# Substitutions in a minibinder against a Saprolegnia Vps16 C-terminal domain-containing protein

The target is a Vps16 C-terminal domain-containing protein from Saprolegnia.

Target sequence: MSALVSSSSLARDVLTQPDLWELILAYQDGVPCSLQHMFQLYYAKLEKVQYHIHPELNQMQDPLYMRGYLLCRLLQDDHCDVAHTFLDTFSNDDDIKLPSRVSILIRNTIDNAVRARNLSLVKRLHARPAIGICSQLAMDIAAANGDLDIVQFLHQHRTEGCSRLAFKKAKKHKAVLAFLKANRPQDEHRRETRVRGEYDPGAGAIGCIVQ

Starting minibinder sequence: MSKLFELLAGMSEEEIEEFLEKKLEAFSDRVDAVEKLSSDPDSEEVNRAFNAVLKKQEKFLYRYNQAFEAVMLLRGR

This is the structural model for those sequences.
């Protein structure tokens, strides 16, 4: 019995669920097999929680939000080649909506692309503001990784900055530390609490936040 | 599920965000305390204390992420 046969119960569950079947059909045209496979895996995980509790209220029943969820999980789980395929497949921003019903840490797509050390994905996500969500963590992570090219890109093209953790974690990476000290001295004592992505519509306040 | 899930499940979305902010501020206060002890930043004891705080923060954020996602999926919001 092969390891692939061990997922037969997953495939059976997907195929015997009418709502899942119709959702899978909605994704079929023009979608590469590797992406279809990832849809099936992540949707089966969601189905165990959402289908049995409140399937009609589940945001992931909307194909656009399910696509956004898949993107977030591909980046979080370091499936970078499949994430590139995803972005090629769904090149129109109207084809994707990022779900609001996931942790901000999962939703921060640029932060996760940085964690995966993939500058190419960082650039692609940055070019698509509707799905490119970045927080202070991105530069902190890039600094900890020693990825000077990513630190430089984030400094030049983003406004979120970094925290004191970038400086402390870059001690092993002299080129990154030198760049940070020269270009971001205002962040050297900045607290590391701004983990929300670029779009925070002022939960509990007006969009122009009184600091 | 976890104790963190049960805690968050009893909170509004605004309360959950305030909870995260308070926890992150508490971790930052611990980092501040280690920094006050770091007049010698090369001290191995100080560096171990600093890294221990960061590891606990990372572990908390991982658990928070799982609990938050579970609560929001349960609510269908």
């Amino acid at each position: 019995m092969s390891a692939l046969v061990s997922s037969s119960s997953l495939a059976r569950d997907v195929l015997t669920q009418p709502d899942l079947w119709e959702l899978i059909l909605a994704y079929q045209d023009g979608v590469p097999c590797s992406l279809q496979h990832m849809f099936q895996l992540y949707y089966a995980k969601l189905e165990k929680v959402q289908y049995h509790i409140h399937p009609e209220l589940n945001q992931m029943q909307d194909p656009l939000y399910m696509r956004g969820y898949l993107l977030c999980r591909l980046l979080q789980d370091d499936h970078c080649d499949v994430a590139h395929t995803f972005l090629d497949t769904f090149s129109n921003d109207d084809d994707i909506k990022l779900p609001s019903r996931v942790s901000i840490l999962i939703r921060n797509t640029i932060d996760n692309a940085v964690r995966a050390r993939n500058l190419s994905l960082v650039k692609r996500l940055h070019a698509r503001p509707a799905i490119g969500i970045c927080s202070q963590l991105a530069m902190d992570i890039a600094a900890a990784n020693g990825d000077l090219d990513i630190v430089q890109f984030l400094h030049q093209h983003r406004t979120e900055g970094c925290s004191r953790l970038a400086f402390k974690k870059a001690k092993k990476h002299k080129a990154v530390l030198a760049f940070l000290k020269a270009n971001r001295p205002q962040d050297e004592h900045r607290r590391e609490t701004r983990v929300r992505g670029e779009y925070d519509p002022g939960a509990g306040a007006i969009g122009c936040i009184v600091q | 599920m976890s104790k963190l899930f049960e805690l968050l499940a009893g909170m509004s979305e605004e309360e959950i965000e305030e909870f995260l902010e308070k926890k992150l501020e508490a971790f930052s206060d611990r980092v501040d305390a280690v920094e006050k002890l770091s007049s010698d930043p090369d001290s191995e004891e100080v560096n171990r204390a600093f890294n221990a705080v960061l590891k606990k923060q990372e572990k908390f954020l991982y658990r928070y992420n799982q609990a938050f996602e579970a609560v929001m999926l349960l609510r269908g919001r």

All structures here are computer-generated, and the effects on binding are predicted from them rather than measured.

## Trial 1: E17V

With E17V, the modelled interface deteriorates sharply. Glu17, in the binder's second helix, lies against the target's Arg196 and forms a salt bridge with it. The valine variant has no reliable bound pose, plausibly because a short, uncharged side chain cannot maintain that pairing. The starting design remains the incumbent, the best design so far.

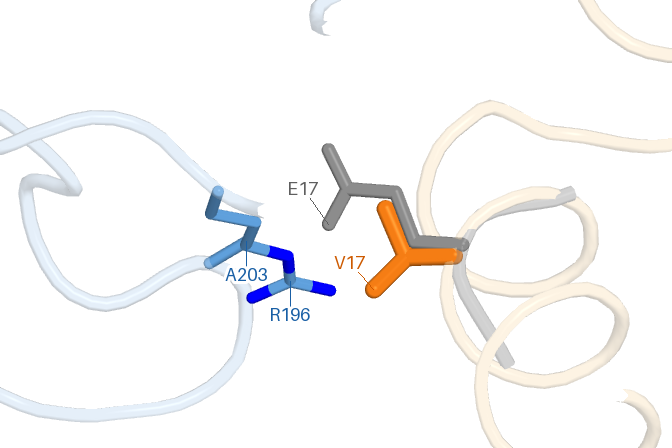
E17V overlaid on the incumbent's pose, with the old side chain in gray, the new one in orange and the target's Arg196 and Ala203 in blue. Dashes in these pictures mark polar contacts in a single prediction; the discussion ignores those that don't recur across predictions.

## Trial 2: S28N

S28N is predicted to be deleterious. The binder's Ser28, also in helix 2, hydrogen-bonds to the target's Glu192 and, through its backbone, to Arg164. Asparagine is polar too, so its extra bulk may be the difficulty, though the variant cannot be placed with enough certainty to tell. Serine stays.

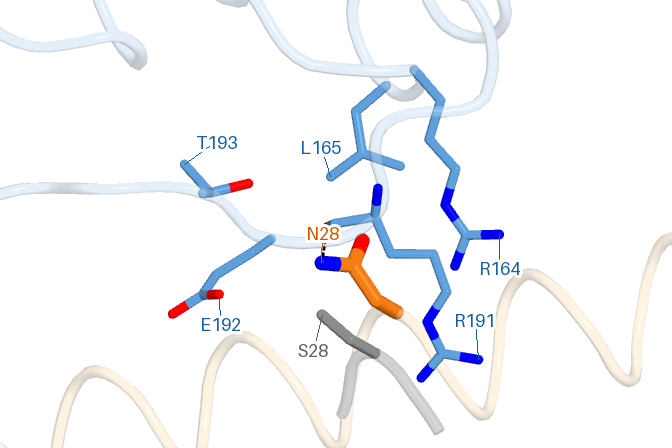
S28N among the target's Arg164, Leu165, Arg191, Glu192 and Thr193.

## Trial 3: E69T

In the binder's third helix, E69T is predicted to be strongly deleterious. Glu69 forms a salt bridge with the target's Arg73, and threonine has neither the charge nor the reach of glutamate. Losing that pair may explain why no convincing complex emerges, and the substitution is dropped.

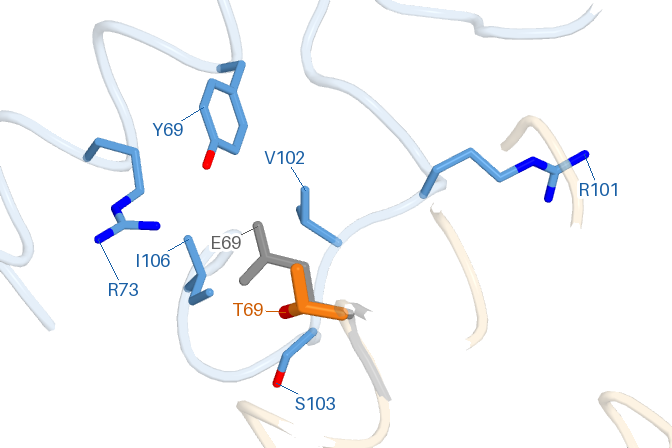
E69T laid onto the incumbent's pose, near target residues including Tyr69, Arg73 and Ser103.

## Trial 4: L54D

The modelled interface improves with L54D. Leu54, in binder helix 3, rests against the target's Leu165, whereas aspartate forms a salt bridge with the target's Lys169. Elsewhere, the binder's Phe50 gains contact with that same lysine, and its Pro41 backbone hydrogen-bonds to the target's Lys171, although binder Glu17 stops packing against target Arg196.

This stretch of the target is rich in positive charge, so an acid probably suits it better than another hydrophobic group. The L54D variant becomes the incumbent.

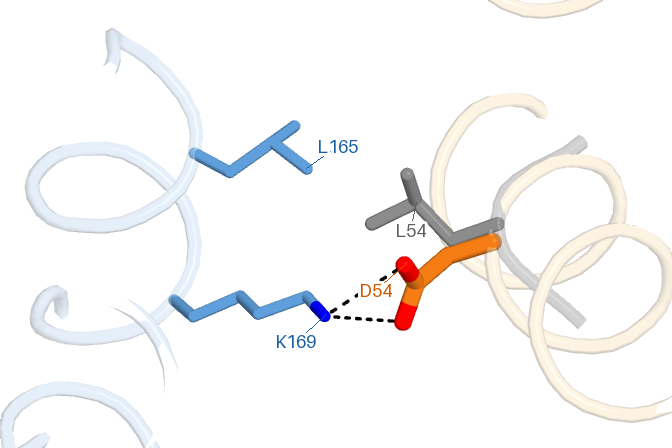
L54D beside the target's Leu165 and Lys169.

## Trial 5: F68Y

F68Y is predicted to be neutral. At this position in binder helix 3, either ring sits against the target's Val102 and Ser103. The shared aromatic surface appears to do the work, with tyrosine's hydroxyl adding no evident interaction. The incumbent keeps phenylalanine.

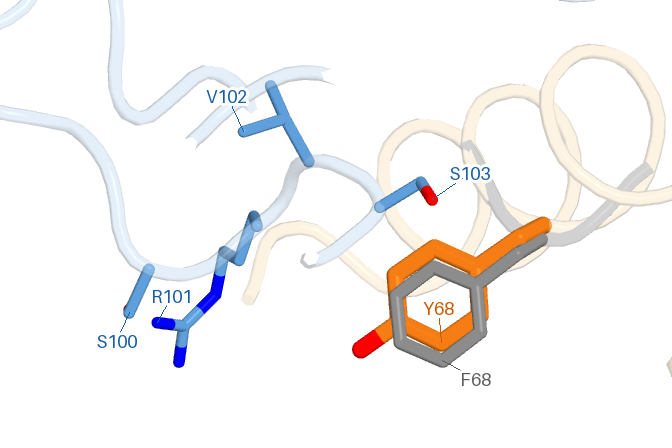
F68Y alongside the target's Ser100, Arg101, Val102 and Ser103.

## Trial 6: E35R

E35R reverses a charge in binder helix 2, and the modelled interface deteriorates severely. Glu35 forms salt bridges with the target's Arg164 and Lys168 and also packs against the lysine. An arginine would probably repel both partners. The variant finds no dependable pose and is set aside.

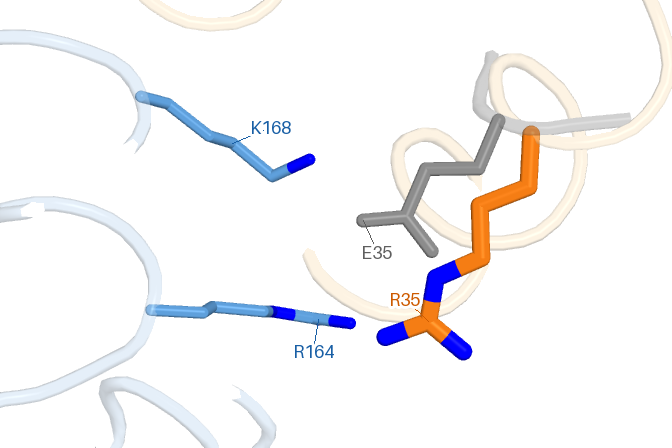
E35R superimposed on the incumbent's pose, with the target's Arg164 and Lys168.

## Trial 7: E25Q

The substitution E25Q is predicted to be deleterious. In the incumbent, Glu25 of helix 2 only grazes the target's Arg191, and glutamine makes similarly faint contact with target Arg191 and Thr193. These contacts explain little, though the lost charge may weaken a longer-range attraction to the arginine. Glutamate is retained.

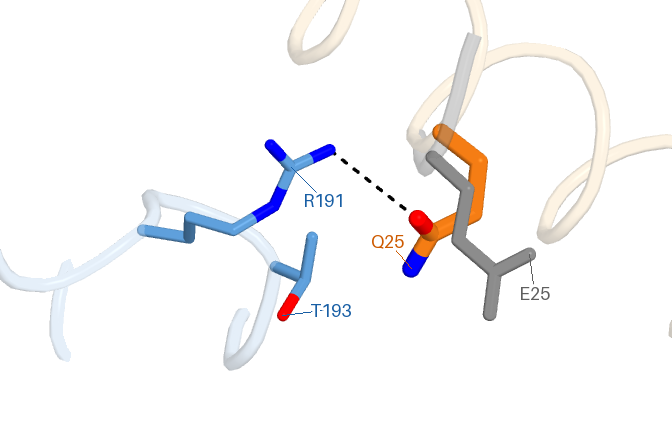
E25Q near the target's Arg191 and Thr193.

## Trial 8: F50Y

When F50Y adds a hydroxyl in binder helix 3, the modelled interface deteriorates. Phe50 nestles against the target's Leu165, Lys168 and Lys169; tyrosine keeps the first two but loses Lys169. A plain ring may fit better among the leucine and the hydrocarbon stems of the lysines. Phe50 stays.

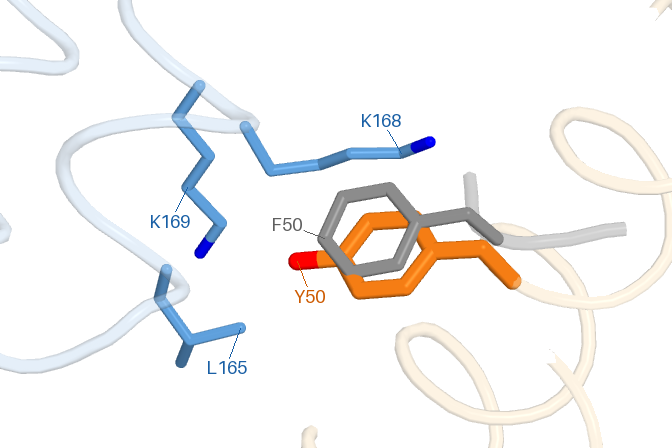
F50Y with the target's Leu165, Lys168 and Lys169.

## Trial 9: S28Q

S28Q is predicted to be highly deleterious. The binder's Ser28 hydrogen-bonds with the target's Arg164 and Glu192, while the glutamine variant yields no trustworthy arrangement of the two proteins. Together with S28N, this suggests that polarity is not enough and that space here is limited. The incumbent is unchanged.

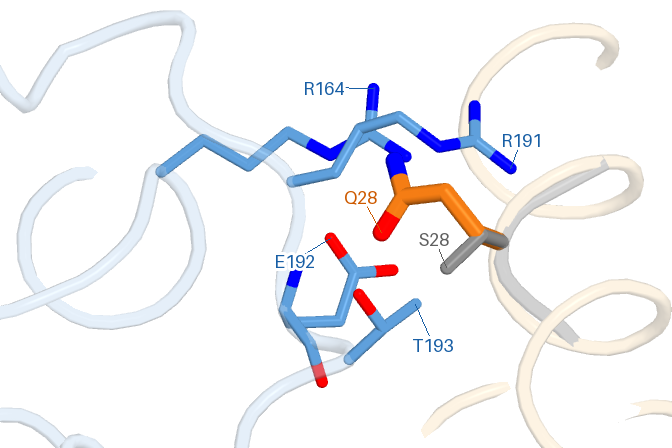
S28Q overlaid on the incumbent's pose, amid the target's Arg164, Arg191, Glu192 and Thr193.

## Trial 10: N65S

The modelled interface holds about level with N65S. Asn65, in binder helix 3, hydrogen-bonds to the target's Ser103 and lies against Ser103, Leu105 and Ile106. Serine keeps only the Leu105 contact, but the pose shifts and the binder's Glu69 comes to rest on the target's Tyr69, perhaps offsetting the loss. The substitution is not carried forward.

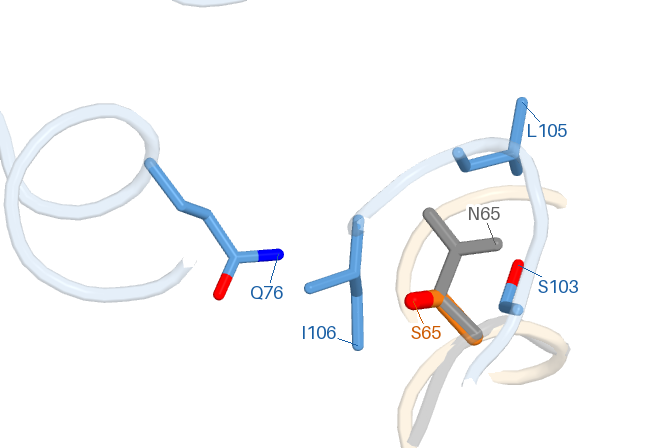
N65S near the target's Gln76, Ser103, Leu105 and Ile106.

## Trial 11: D42S

D42S makes the modelled interface deteriorate markedly. Asp42 sits in the loop between binder helices 2 and 3, where it forms a salt bridge with the target's Lys171. Serine cannot supply the charge, and the variant's placement is uncertain, suggesting that this loop helps anchor the binder. Aspartate is kept.

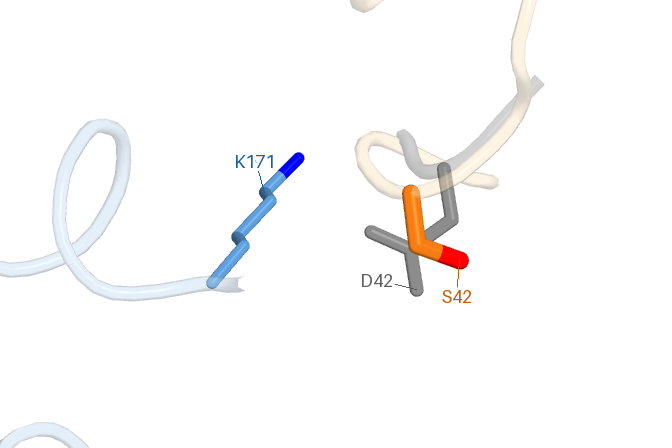
D42S laid onto the incumbent's pose, beside the target's Lys171.

## Trial 12: R75V

Near the end of binder helix 3, R75V is predicted to be strongly deleterious. Arg75 hydrogen-bonds through its backbone to the target's His54, and the variant has no credible pose. Valine could in principle make the same bond, so the contact alone does not explain the result; its branched side chain may unsettle the helix end. Arg75 remains.

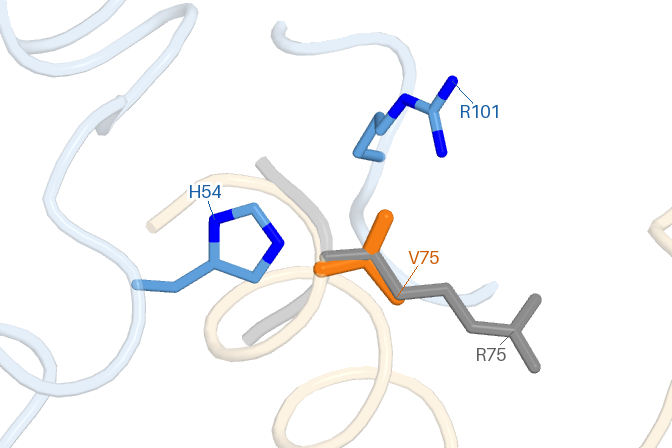
R75V superimposed on the incumbent's pose, with the target's His54 and Arg101.

## Trial 13: P41Y

With P41Y, the modelled interface deteriorates steeply. The backbone of the binder's Pro41 hydrogen-bonds to the target's Lys171, whereas the tyrosine variant cannot be positioned reliably. Proline's rigidity may shape the loop so that both this bond and the neighbouring Asp42 salt bridge can form. The incumbent keeps its proline.

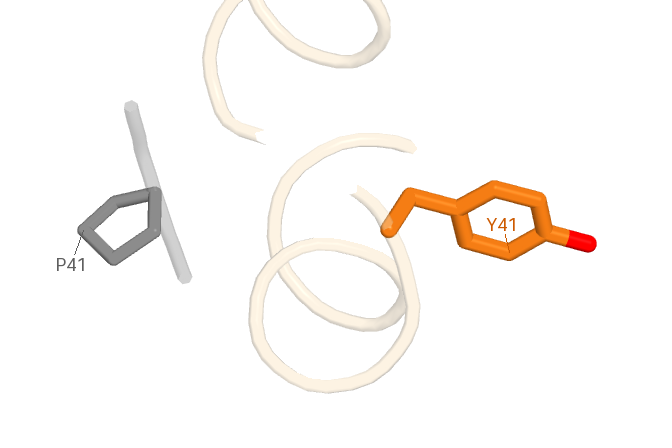
P41Y overlaid on the incumbent's pose, with no target residue near enough to be drawn.

## Trial 14: E35A

E35A is predicted to be deleterious. Trimming the binder's Glu35 to alanine removes the group that pairs with the target's Arg164 and Lys168, and no well-defined complex results. Since both removing and reversing the charge fare poorly, the acid itself seems to matter. Glu35 stays in place.

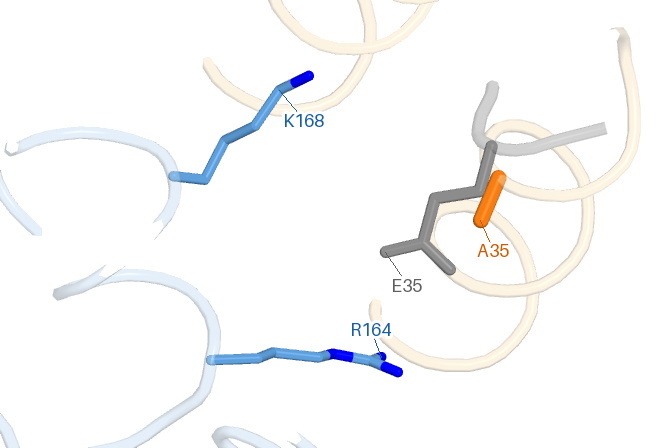
E35A next to the target's Arg164 and Lys168.

## Trial 15: F50E

The modelled interface deteriorates greatly under F50E. The binder loses the ring that covers the target's Leu165, Lys168 and Lys169, and its bound position becomes unclear. An acid might seem a natural match for two lysines, but this result and F50Y both point to a need for nonpolar packing. The variant is discarded.

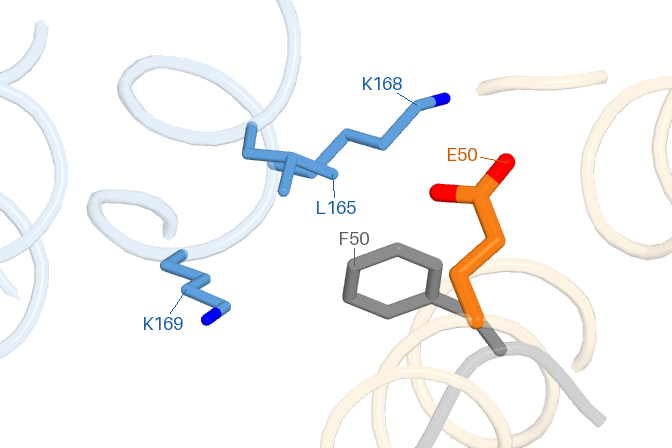
F50E laid onto the incumbent's pose, among the target's Leu165, Lys168 and Lys169.

## Trial 16: Q57K

Q57K is predicted to be beneficial. Gln57, in binder helix 3, has no consistent contact with the target, and lysine only brushes the target's Leu165 and Glu192. The clearer changes are on binder helix 2, where Glu25 now packs against and hydrogen-bonds to target Thr193, and Ser28 gains a hydrogen bond to target Arg164.

A weak attraction between the lysine and Glu192 may help seat that helix, though the direct contact is too faint to establish this. Q57K joins L54D in the incumbent.

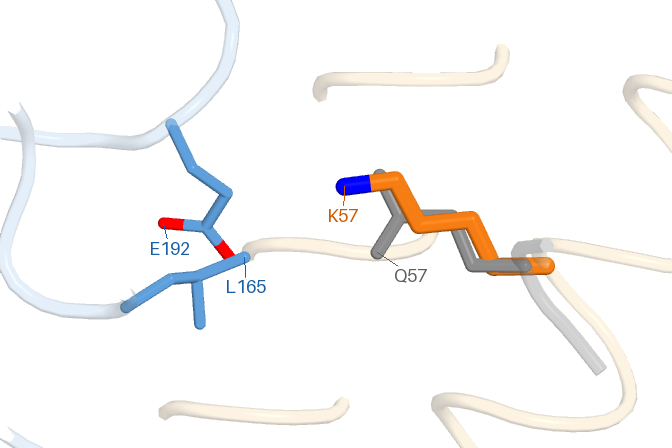
Q57K near the target's Leu165 and Glu192.

## Trial 17: E13Q

With E13Q, the modelled interface improves substantially. Glu13, in binder helix 2, pairs with the target's Arg101 in the starting design but has no stable partner in the incumbent. Glutamine hydrogen-bonds to the backbone of the target's Ser100, and the binder's Leu74 gains contact with target Val49.

Unlike a charged glutamate, an amide can donate a hydrogen bond to a backbone carbonyl, which may be why it suits this target loop. E13Q is carried forward.

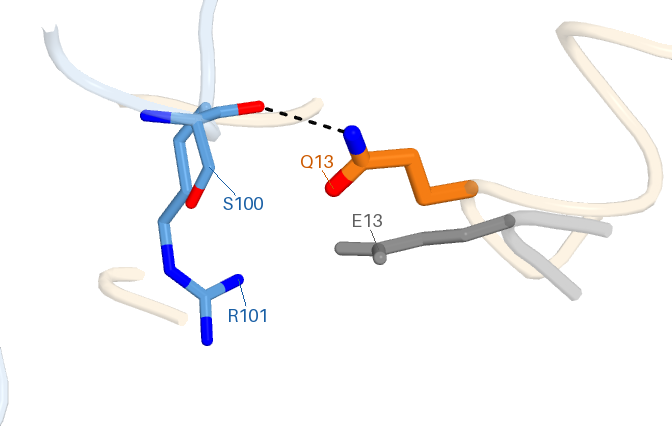
E13Q beside the target's Ser100 and Arg101.

## Trial 18: S28Y

S28Y is predicted to be severely deleterious. In the incumbent, Ser28 hydrogen-bonds to the target's Arg164, Arg191 and Glu192. Tyrosine makes contacts of its own, bonding to the target's Ser163 and the backbone of Glu192 while pressing against Leu165, Arg191, Glu192 and Thr193.

Its neighbours on the binder pay for this. Glu25 loses its hydrogen bond to target Thr193, Val31 its packing against target Arg164, and Glu35 its salt bridge to the same arginine. The binder's Lys57 also ends up near the like-charged target Lys169. As with the other replacements for Ser28, bulk is the likely problem, and the incumbent stands.

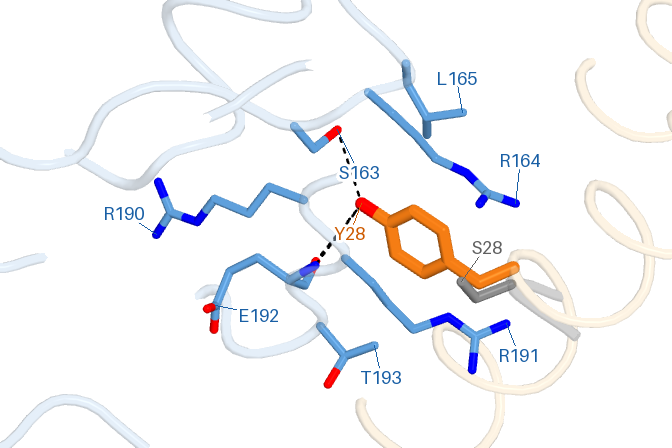
S28Y among target residues including Ser163, Arg164, Arg191, Glu192 and Thr193.

## The final design: E13Q/L54D/Q57K

The best design overall carries E13Q/L54D/Q57K. Its interface is modelled with confidence and improves greatly on that of the starting design.

Final sequence: MSKLFELLAGMSQEEIEEFLEKKLEAFSDRVDAVEKLSSDPDSEEVNRAFNAVDKKKEKFLYRYNQAFEAVMLLRGR

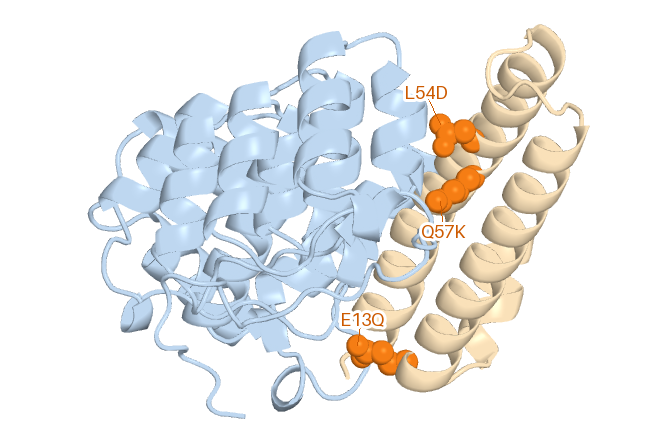
The whole final complex, with the target in pale blue, the binder in pale orange and the E13Q/L54D/Q57K side chains as orange spheres.

## What this target wants from a binder

The predictions favor acids facing the target's arginines and lysines. On binder helix 2, Glu17 and Glu21 pair with target Arg196, while Glu25, Asp29, Asp32 and Glu35 engage the target patch formed by Arg164, Lys168 and Arg191. The binder's Asp42, Asp54 and Glu69 pair with the target's Lys171, Lys169 and Arg73, respectively.

Nonpolar packing complements these charges. Phenylalanine is preferred at binder position 50, against target Leu165 and the nearby lysines, while either phenylalanine or tyrosine serves at 68. The binder's Leu20 and Leu61 meet target Leu105, and its Leu73 and Leu74 meet target Leu46 and Val49. Among the other polar binder positions, the predictions favor a small serine at 28, a glutamine at 13 that reaches the target backbone, and a lysine at 57, whose benefit may be indirect. Position 65 accepts asparagine or serine.

The changes to avoid in the binder are removing the acids at 17, 25, 35, 42 or 69, enlarging Ser28, and making Phe50 more polar. Pro41 and Arg75 are also best kept: even where a residue's modelled contact runs only through its backbone, replacing the side chain can be costly.